Target, a bacterial PIN domain-containing protein: MIVPGRFVLDTNVIVSGVLQPESAPRRAMLEAQQRGQLLASQDTLDELQNVLSRSRFDRLASAAKRAQLFDEYLANVELILVVSPIRACRDPRDDKFLALAYDGRADALITGDDDLLALHPFHGIAILSPTDYLEKP

Starting antibody Fv: VH: EVKLEESGGGLVQPGGSMKLSCAASGFSFIYRQMDWVRQSPEKGLEWVAEIQNKNKNYATNYAESVKGRFTISRDDSRSVVYLQMNNLKPEDTGIYYCTGAALAYWGQGTTLTVSS VL: DIVLTQSPASLAVSLGQRATISCRASESITDDGALYLNWFQQKAGQPPKFLIYAASLLESGVPARFSGSGSGTDFSLIIHPVEEDDTAVYFCQQEYSSRYTFGGGTKLEIK

This is the structural model for those sequences.
Amino acid sequence: MIVPGRFVLDTNVIVSGVLQPESAPRRAMLEAQQRGQLLASQDTLDELQNVLSRSRFDRLASAAKRAQLFDEYLANVELILVVSPIRACRDPRDDKFLALAYDGRADALITGDDDLLALHPFHGIAILSPTDYLEKP
Amino acid sequence: EVKLEESGGGLVQPGGSMKLSCAASGFSFIYRQMDWVRQSPEKGLEWVAEIQNKNKNYATNYAESVKGRFTISRDDSRSVVYLQMNNLKPEDTGIYYCTGAALAYWGQGTTLTVSS
Amino acid sequence: DIVLTQSPASLAVSLGQRATISCRASESITDDGALYLNWFQQKAGQPPKFLIYAASLLESGVPARFSGSGSGTDFSLIIHPVEEDDTAVYFCQQEYSSRYTFGGGTKLEIK
Repeated sequence: MIVPGRFVLDTNVIVSGVLQPESAPRRAMLEAQQRGQLLASQDTLDELQNVLSRSRFDRLASAAKRAQLFDEYLANVELILVVSPIRACRDPRDDKFLALAYDGRADALITGDDDLLALHPFHGIAILSPTDYLEKP
Repeated sequence: EVKLEESGGGLVQPGGSMKLSCAASGFSFIYRQMDWVRQSPEKGLEWVAEIQNKNKNYATNYAESVKGRFTISRDDSRSVVYLQMNNLKPEDTGIYYCTGAALAYWGQGTTLTVSS
Repeated sequence: DIVLTQSPASLAVSLGQRATISCRASESITDDGALYLNWFQQKAGQPPKFLIYAASLLESGVPARFSGSGSGTDFSLIIHPVEEDDTAVYFCQQEYSSRYTFGGGTKLEIK
């Protein structure tokens, strides 16, 4: 596998990607979908839904619209059963993205989180910002 | 494709009971609040009841006009919402719509007529 | 509960003209830049269909001749130019409260 890939996006990249059409996270999400397969786990989907349901996003899109955007994202991911007990992050709640990337055999994890970025590379998985992902095929 | 299919409507006498069902598919039902909305010529569109998802402990809320008489429930394993309606009154006559995801999704409705 | 008062109750408009429908809330349904007012279109024999959310944002597939505006307690739906397909009843709906309420509806007819 040289060009097509398997990609994990952290929650903030997805939220910005679906709500902000002219953002680097949006462009990175579209590029990853064109180049390969987005991955998710039950835990990352649960976190995404929890974040998208917050009232601070009401002025960007209605609750109804955010539910529709979640369902569109869900229709385009491969669901991974995560079993590996990864504990590498300062915030243990972020370990789910590494575990997903590891068990899903991801080529890259795309995140703006400096604590995750500092772990690059992780077991052969690239950890990239949206901007850095967009600069490299 | 999103589908909400209501069933269980019909003719019932005042004081009677009826149970509506709504089969859902094509969306993330387990994450969504589900609602019943009814419509009559006299009152227009009227929200009836809500049931929250599991993360909010399936909390329910009701319009004052039906509180104590109606019970909303859901079965996440079957993706079904129910509305148990007791002590029905002529004022409850209307088309009952199953709705989901903060009114993003609507069924075709099922008609309830409460009349002697 | 928040009362939504629509006006007019019915409206007859010539093809190509402007239709304006008003919705007034009994208390402000705007908070921190979020506008909790939606518009639905209902054609005969069909359930209501989402038309506009957040007072002014068009649902997918809704033609640009529909527009919405307003804030606080006063909101408007404008249809310009009116076409034959726009014959329907239009409802405003608030989601500021989880106890959703609807306006009484405005029947639009083409004369």

The site was a mostly helical surface spanning target residues 42 to 74. In the starting model, the heavy chain (HC) lay against Q42, D46, Q49 and the stretch from A64 to D71, while the light chain (LC) covered D58 to K65. Numbering is sequential along each chain, and residues without an HC or LC label belong to the target. All structures and binding outcomes here were computed, and none was measured. Each candidate was built from and compared with the reference, the best design up to that point.

Replacing Y with N at HC position 31 (CDR-H1) and A with P at HC position 101 (CDR-H3) was predicted to be severely damaging. The tyrosine had hydrogen-bonded to Q42 and D46 and rested against Q49 and F70, whereas the alanine only grazed A64 and A67. No reliable complex was obtained. Either loss of the ring or a backbone constrained by proline could have been responsible.

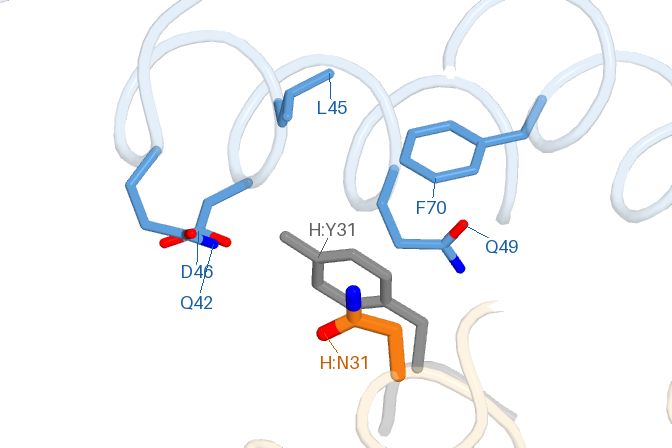
Y to N at HC position 31, overlaid on the reference pose near Q42, D46, Q49 and F70, with the old side chain gray, the new one orange and target residues blue. Dashes in these pictures mark polar contacts in a single prediction; the text follows the consensus of the predictions, so the two can differ.

With R to H at HC position 32 (CDR-H1), predicted binding was improved. Arginine had touched A67, hydrogen-bonded to Q49 and formed a salt bridge with D71. Histidine lay against A67 and D71 and hydrogen-bonded to the latter. HC Y31 and HC N53 gained hydrogen bonds to Q49, and HC Y31 reached L74, although HC S28 lost its F70 contact and its backbone bond to D71. The shorter side chain may have let its neighbors settle around Q49. This candidate became the reference.

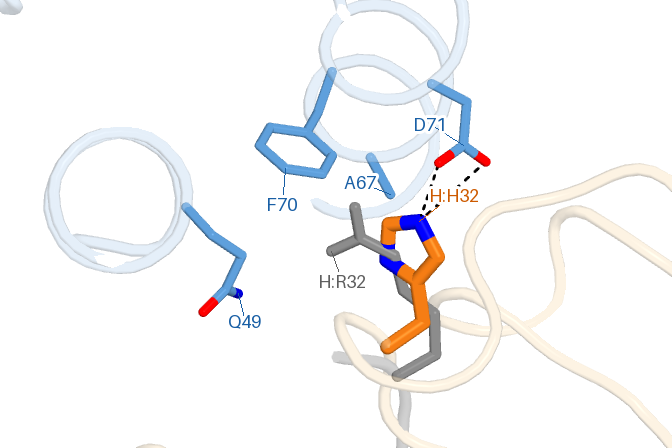
R to H at HC position 32, with Q49, A67, F70 and D71.

A candidate combining Y to K at HC position 105 (CDR-H3) with Y to R at LC position 53 (framework) was predicted to bind much worse. HC Y105 had lain against Q68 and hydrogen-bonded to D71, and LC Y53 had covered S62 and K65. The candidate could not be placed with confidence. Flexible cations probably substituted poorly for flat rings, and arginine may have been repelled by K65, but the two effects were not separated.

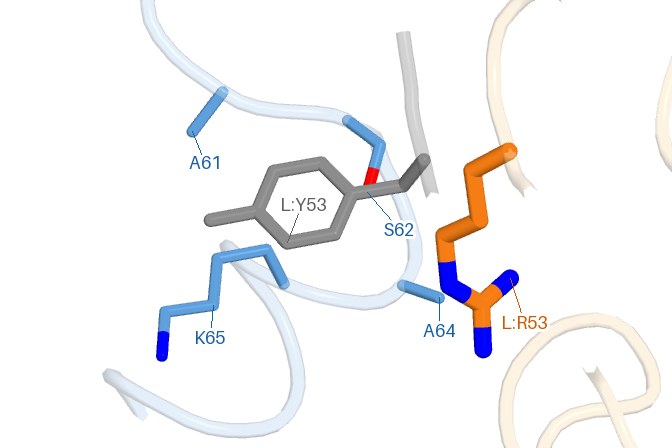
Y to R at LC position 53, with A61, S62, A64 and K65.

S to K at HC position 28 (CDR-H1), together with G to Y at LC position 33 (CDR-L1), sharply reduced predicted binding. The serine had hydrogen-bonded to D71, and the glycine had only brushed R59. No dependable pose emerged. Both replacements added bulk, so crowding at either position was plausible.

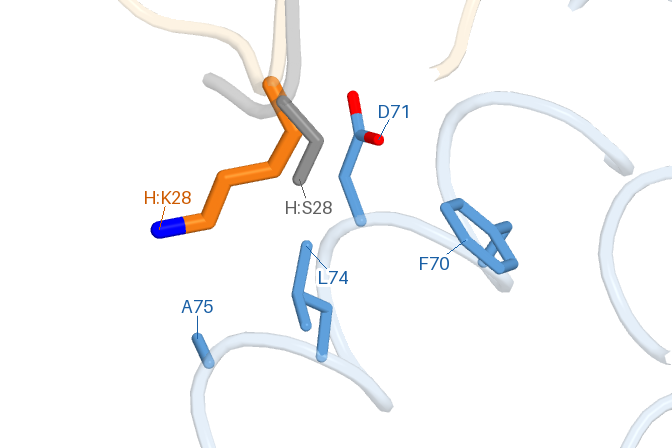
S to K at HC position 28, with F70, D71, L74 and A75.

E to D at LC position 59 (CDR-L2) was predicted to be tolerated, and the reference was kept. Glutamate had hydrogen-bonded to Q68, which the shorter aspartate scarcely reached. That bond alone apparently contributed little.

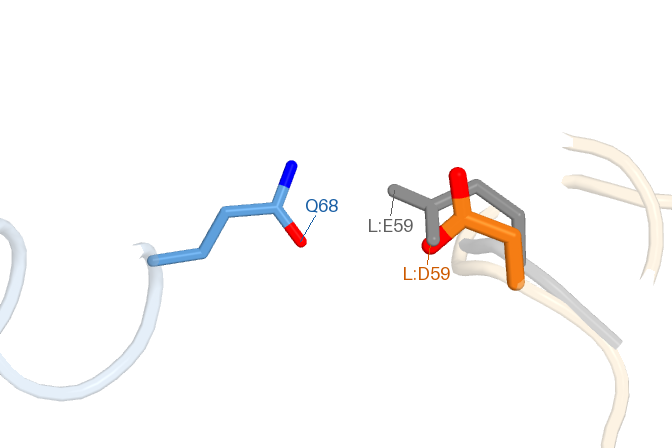
E to D at LC position 59, with Q68.

Pairing S to D at HC position 28 with A to L at HC position 104 (CDR-H3) was predicted to be highly damaging. The serine had bonded to D71, the alanine had fitted against A64 and Q68, and the candidate yielded no trustworthy complex. Aspartate may have been repelled by D71, or leucine may have been too large to sit against the helix.

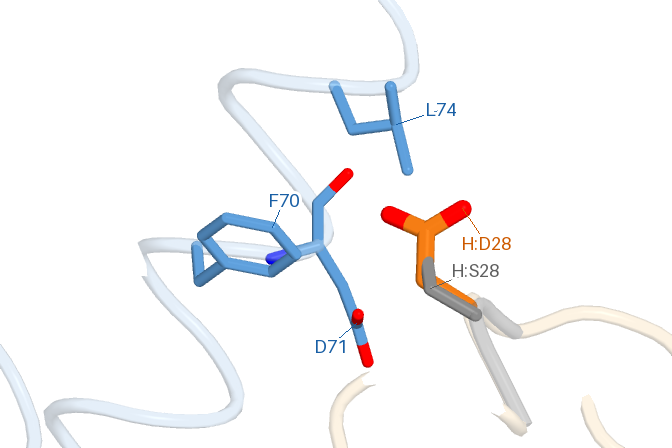
S to D at HC position 28, overlaid on the reference pose near F70, D71 and L74.

Predicted binding was greatly reduced by Y to D at LC position 36 (CDR-L1) with E to D at LC position 95 (CDR-L3). The tyrosine had both contacted and hydrogen-bonded to D58, and its replacement put a negative charge beside that acid. LC position 95 lost its marginal contact with S62 and A63. LC A34 also came away from D58, and HC Y31 from D46. Repulsion in place of a hydrogen bond was the likelier cause, though it was not tested alone.

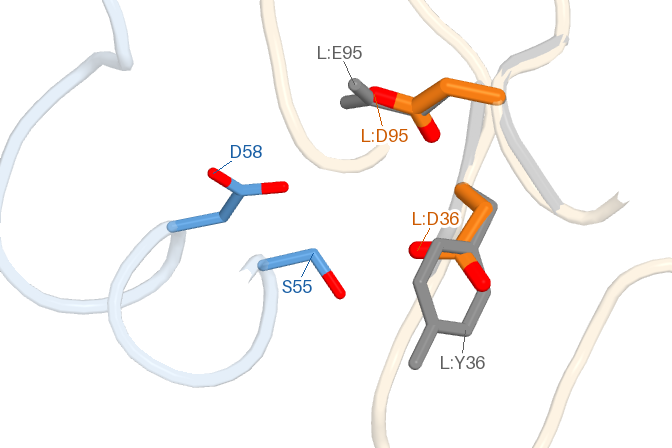
Y to D at LC position 36 and E to D at LC position 95, with the reference overlaid on the new pose near S55 and D58.

The candidate carrying K to T at HC position 56 (CDR-H2) and A to E at LC position 34 (CDR-L1) was predicted to bind far worse. Threonine lost the faint contact that lysine had made with S53. Alanine had rested on D58 and R59, but glutamate retained only R59. The binder shifted, making some new contacts while HC Y31 left D46 and HC H32 no longer lay against D71. A larger, acidic side chain near D58 may have driven the movement.

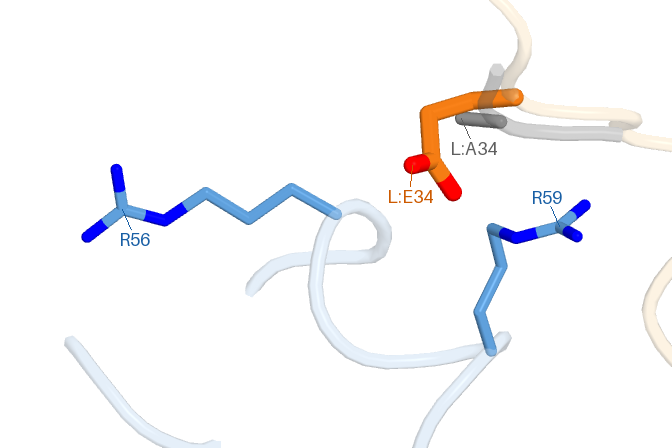
A to E at LC position 34, with the reference overlaid on the new pose near R56 and R59.

F to Y at HC position 27 (CDR-H1) with N to F at HC position 53 (CDR-H2) was predicted to be damaging. Either ring at HC position 27 only skimmed D71. At HC position 53, a hydrogen bond to Q49 gave way to nonpolar contact. HC N55 also lost its bond to Q49, although HC H32 gained one. The target amide seemed better served by its asparagine partners.

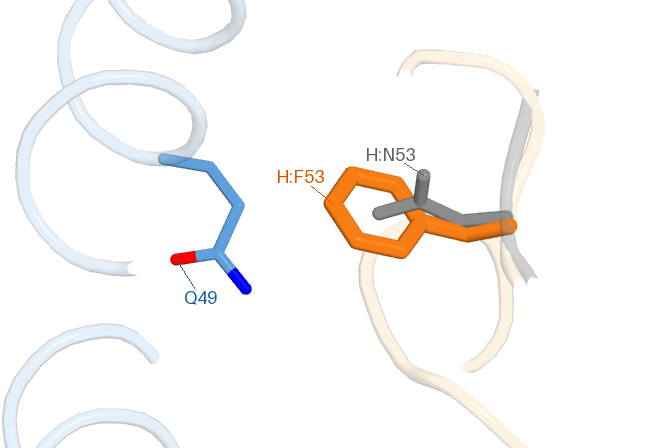
N to F at HC position 53, with Q49.

On its own, Y to P at HC position 105 reduced predicted binding drastically. Proline could offer neither the ring that had met Q68 nor the hydroxyl that had bonded to D71, and no credible pose was found. The result supported a need for tyrosine here, although proline may also have distorted the loop.

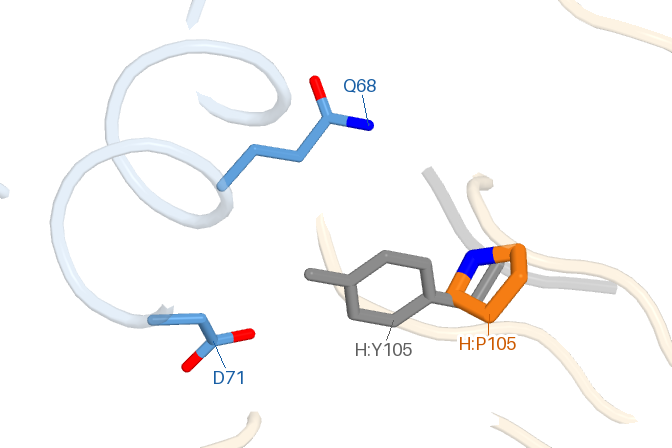
Y to P at HC position 105, overlaid on the reference pose near Q68 and D71.

H to Q at HC position 32 left predicted binding essentially unchanged, and histidine was retained. Glutamine kept the A67 contact and the D71 hydrogen bond and added a bond to the A67 backbone. HC S28 regained its backbone bond to D71, while HC Y31 lost L74 and its backbone bond to Q49, and HC A104 left A64. Gains and losses appeared to cancel, suggesting that a medium-sized hydrogen-bond donor sufficed.

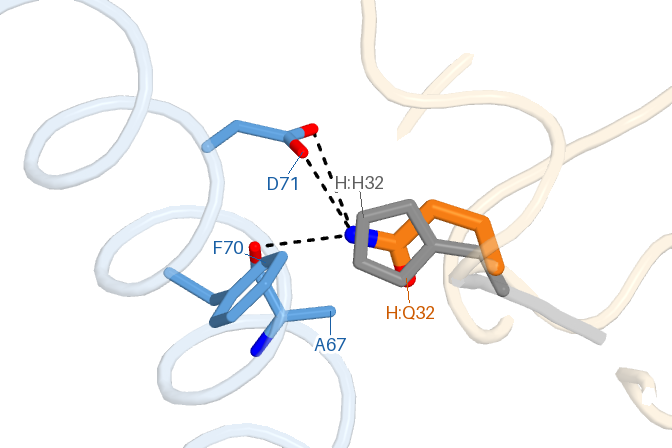
H to Q at HC position 32, with A67, F70 and D71.

After N to Q at HC position 53, the binder was predicted to bind worse. The amide was preserved, but with an extra methylene it hardly touched Q49 and the hydrogen bond disappeared. Together with the phenylalanine candidate, this suggested that both length and polarity mattered.

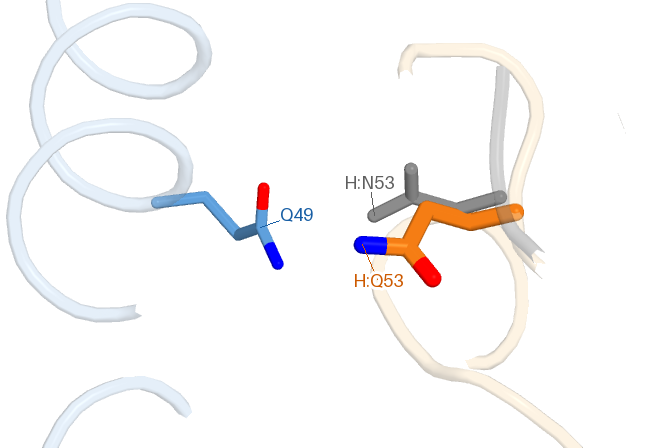
N to Q at HC position 53, with Q49.

E to N at LC position 59 was predicted to be advantageous, and this candidate became the reference. Where glutamate had bonded only to Q68, asparagine bonded to both K65 and Q68, and LC F50 gained contact with Q68. Since the similarly sized aspartate had brought no gain, the benefit probably came from the neutral amide, which can both donate and accept hydrogen bonds.

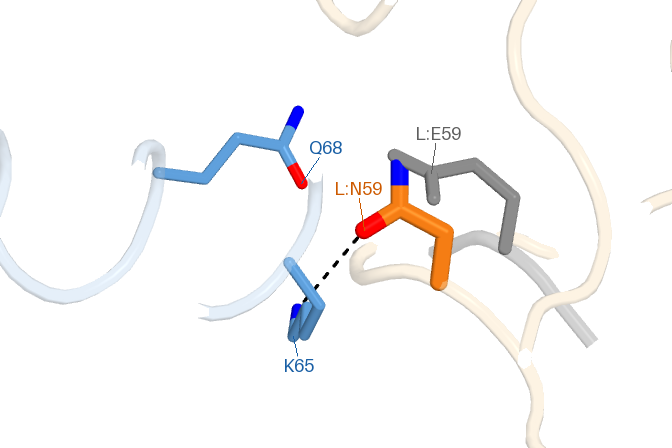
E to N at LC position 59, with K65 and Q68.

A to W at LC position 34 was predicted to be strongly damaging. Tryptophan kept the alanine's contacts with D58 and R59, extended to L60 and A61, and hydrogen-bonded to the D58 backbone. These added contacts did not explain the outcome. As with glutamate, the position may simply have suited a smaller residue.

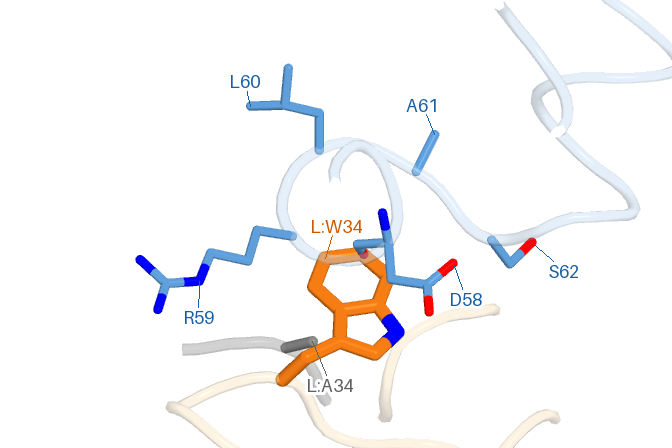
A to W at LC position 34, with D58, R59, L60, A61 and S62.

S to G at HC position 28 with A to G at HC position 101 improved predicted binding, and both replacements were kept. HC G28 bonded to D71 through its backbone in place of the serine's hydrogen bond. HC G101 grazed A63 as well as A64 and A67. HC Y31 lost its hydrogen bond to D46, and HC A102 its contact with A64. Glycine may have eased the fit of either loop against the helix, but neither replacement could be credited alone.

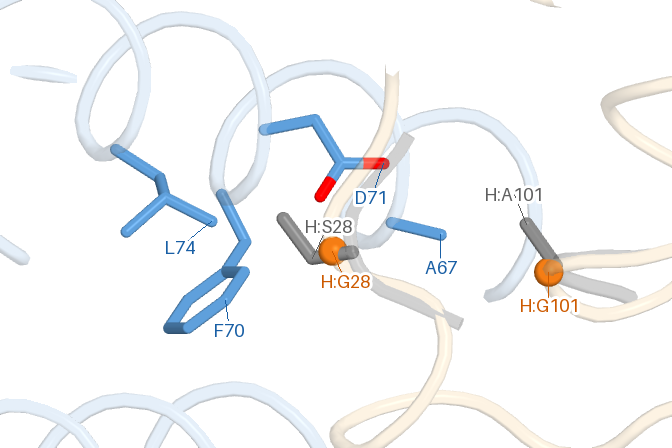
S to G at HC position 28 and A to G at HC position 101, with A67, F70, D71 and L74.

The best design carried HC G28, HC H32, HC G101 and LC N59. It had a confidently modelled interface and was predicted to bind far better than the starting Fv.

Final sequence: VH: EVKLEESGGGLVQPGGSMKLSCAASGFGFIYHQMDWVRQSPEKGLEWVAEIQNKNKNYATNYAESVKGRFTISRDDSRSVVYLQMNNLKPEDTGIYYCTGGALAYWGQGTTLTVSS VL: DIVLTQSPASLAVSLGQRATISCRASESITDDGALYLNWFQQKAGQPPKFLIYAASLLNSGVPARFSGSGSGTDFSLIIHPVEEDDTAVYFCQQEYSSRYTFGGGTKLEIK

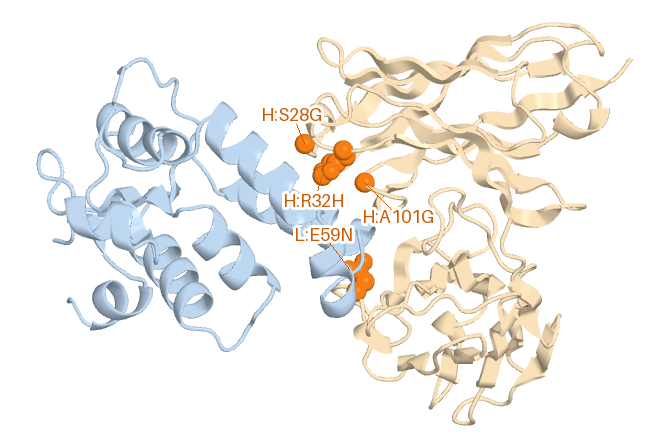
The final complex, with the target pale blue, the binder pale orange and the side chains that differ from the start as orange spheres.

Overall, the predictions favored polar groups of the right length at Q49, K65, Q68 and D71. Asparagines at HC positions 53 and 55 served Q49, and asparagine at LC position 59 bridged K65 and Q68. D71 was engaged by histidine or glutamine at HC position 32, the HC Y105 hydroxyl and the HC G28 backbone. Aromatic residues supplied the broad contacts: HC Y31 against L45, Q49, F70 and L74, HC Y105 against Q68, LC Y36 against D58, and LC F50 and LC Y53 along A61 to Q68. Small residues were favored at LC position 34 and, on the evidence of paired replacements only, at HC positions 28, 101 and 104. The models argued against bulk at those positions, acids beside D58 or D71, proline in CDR-H3 and removal of the interface tyrosines, although several of these warnings also rested on paired replacements.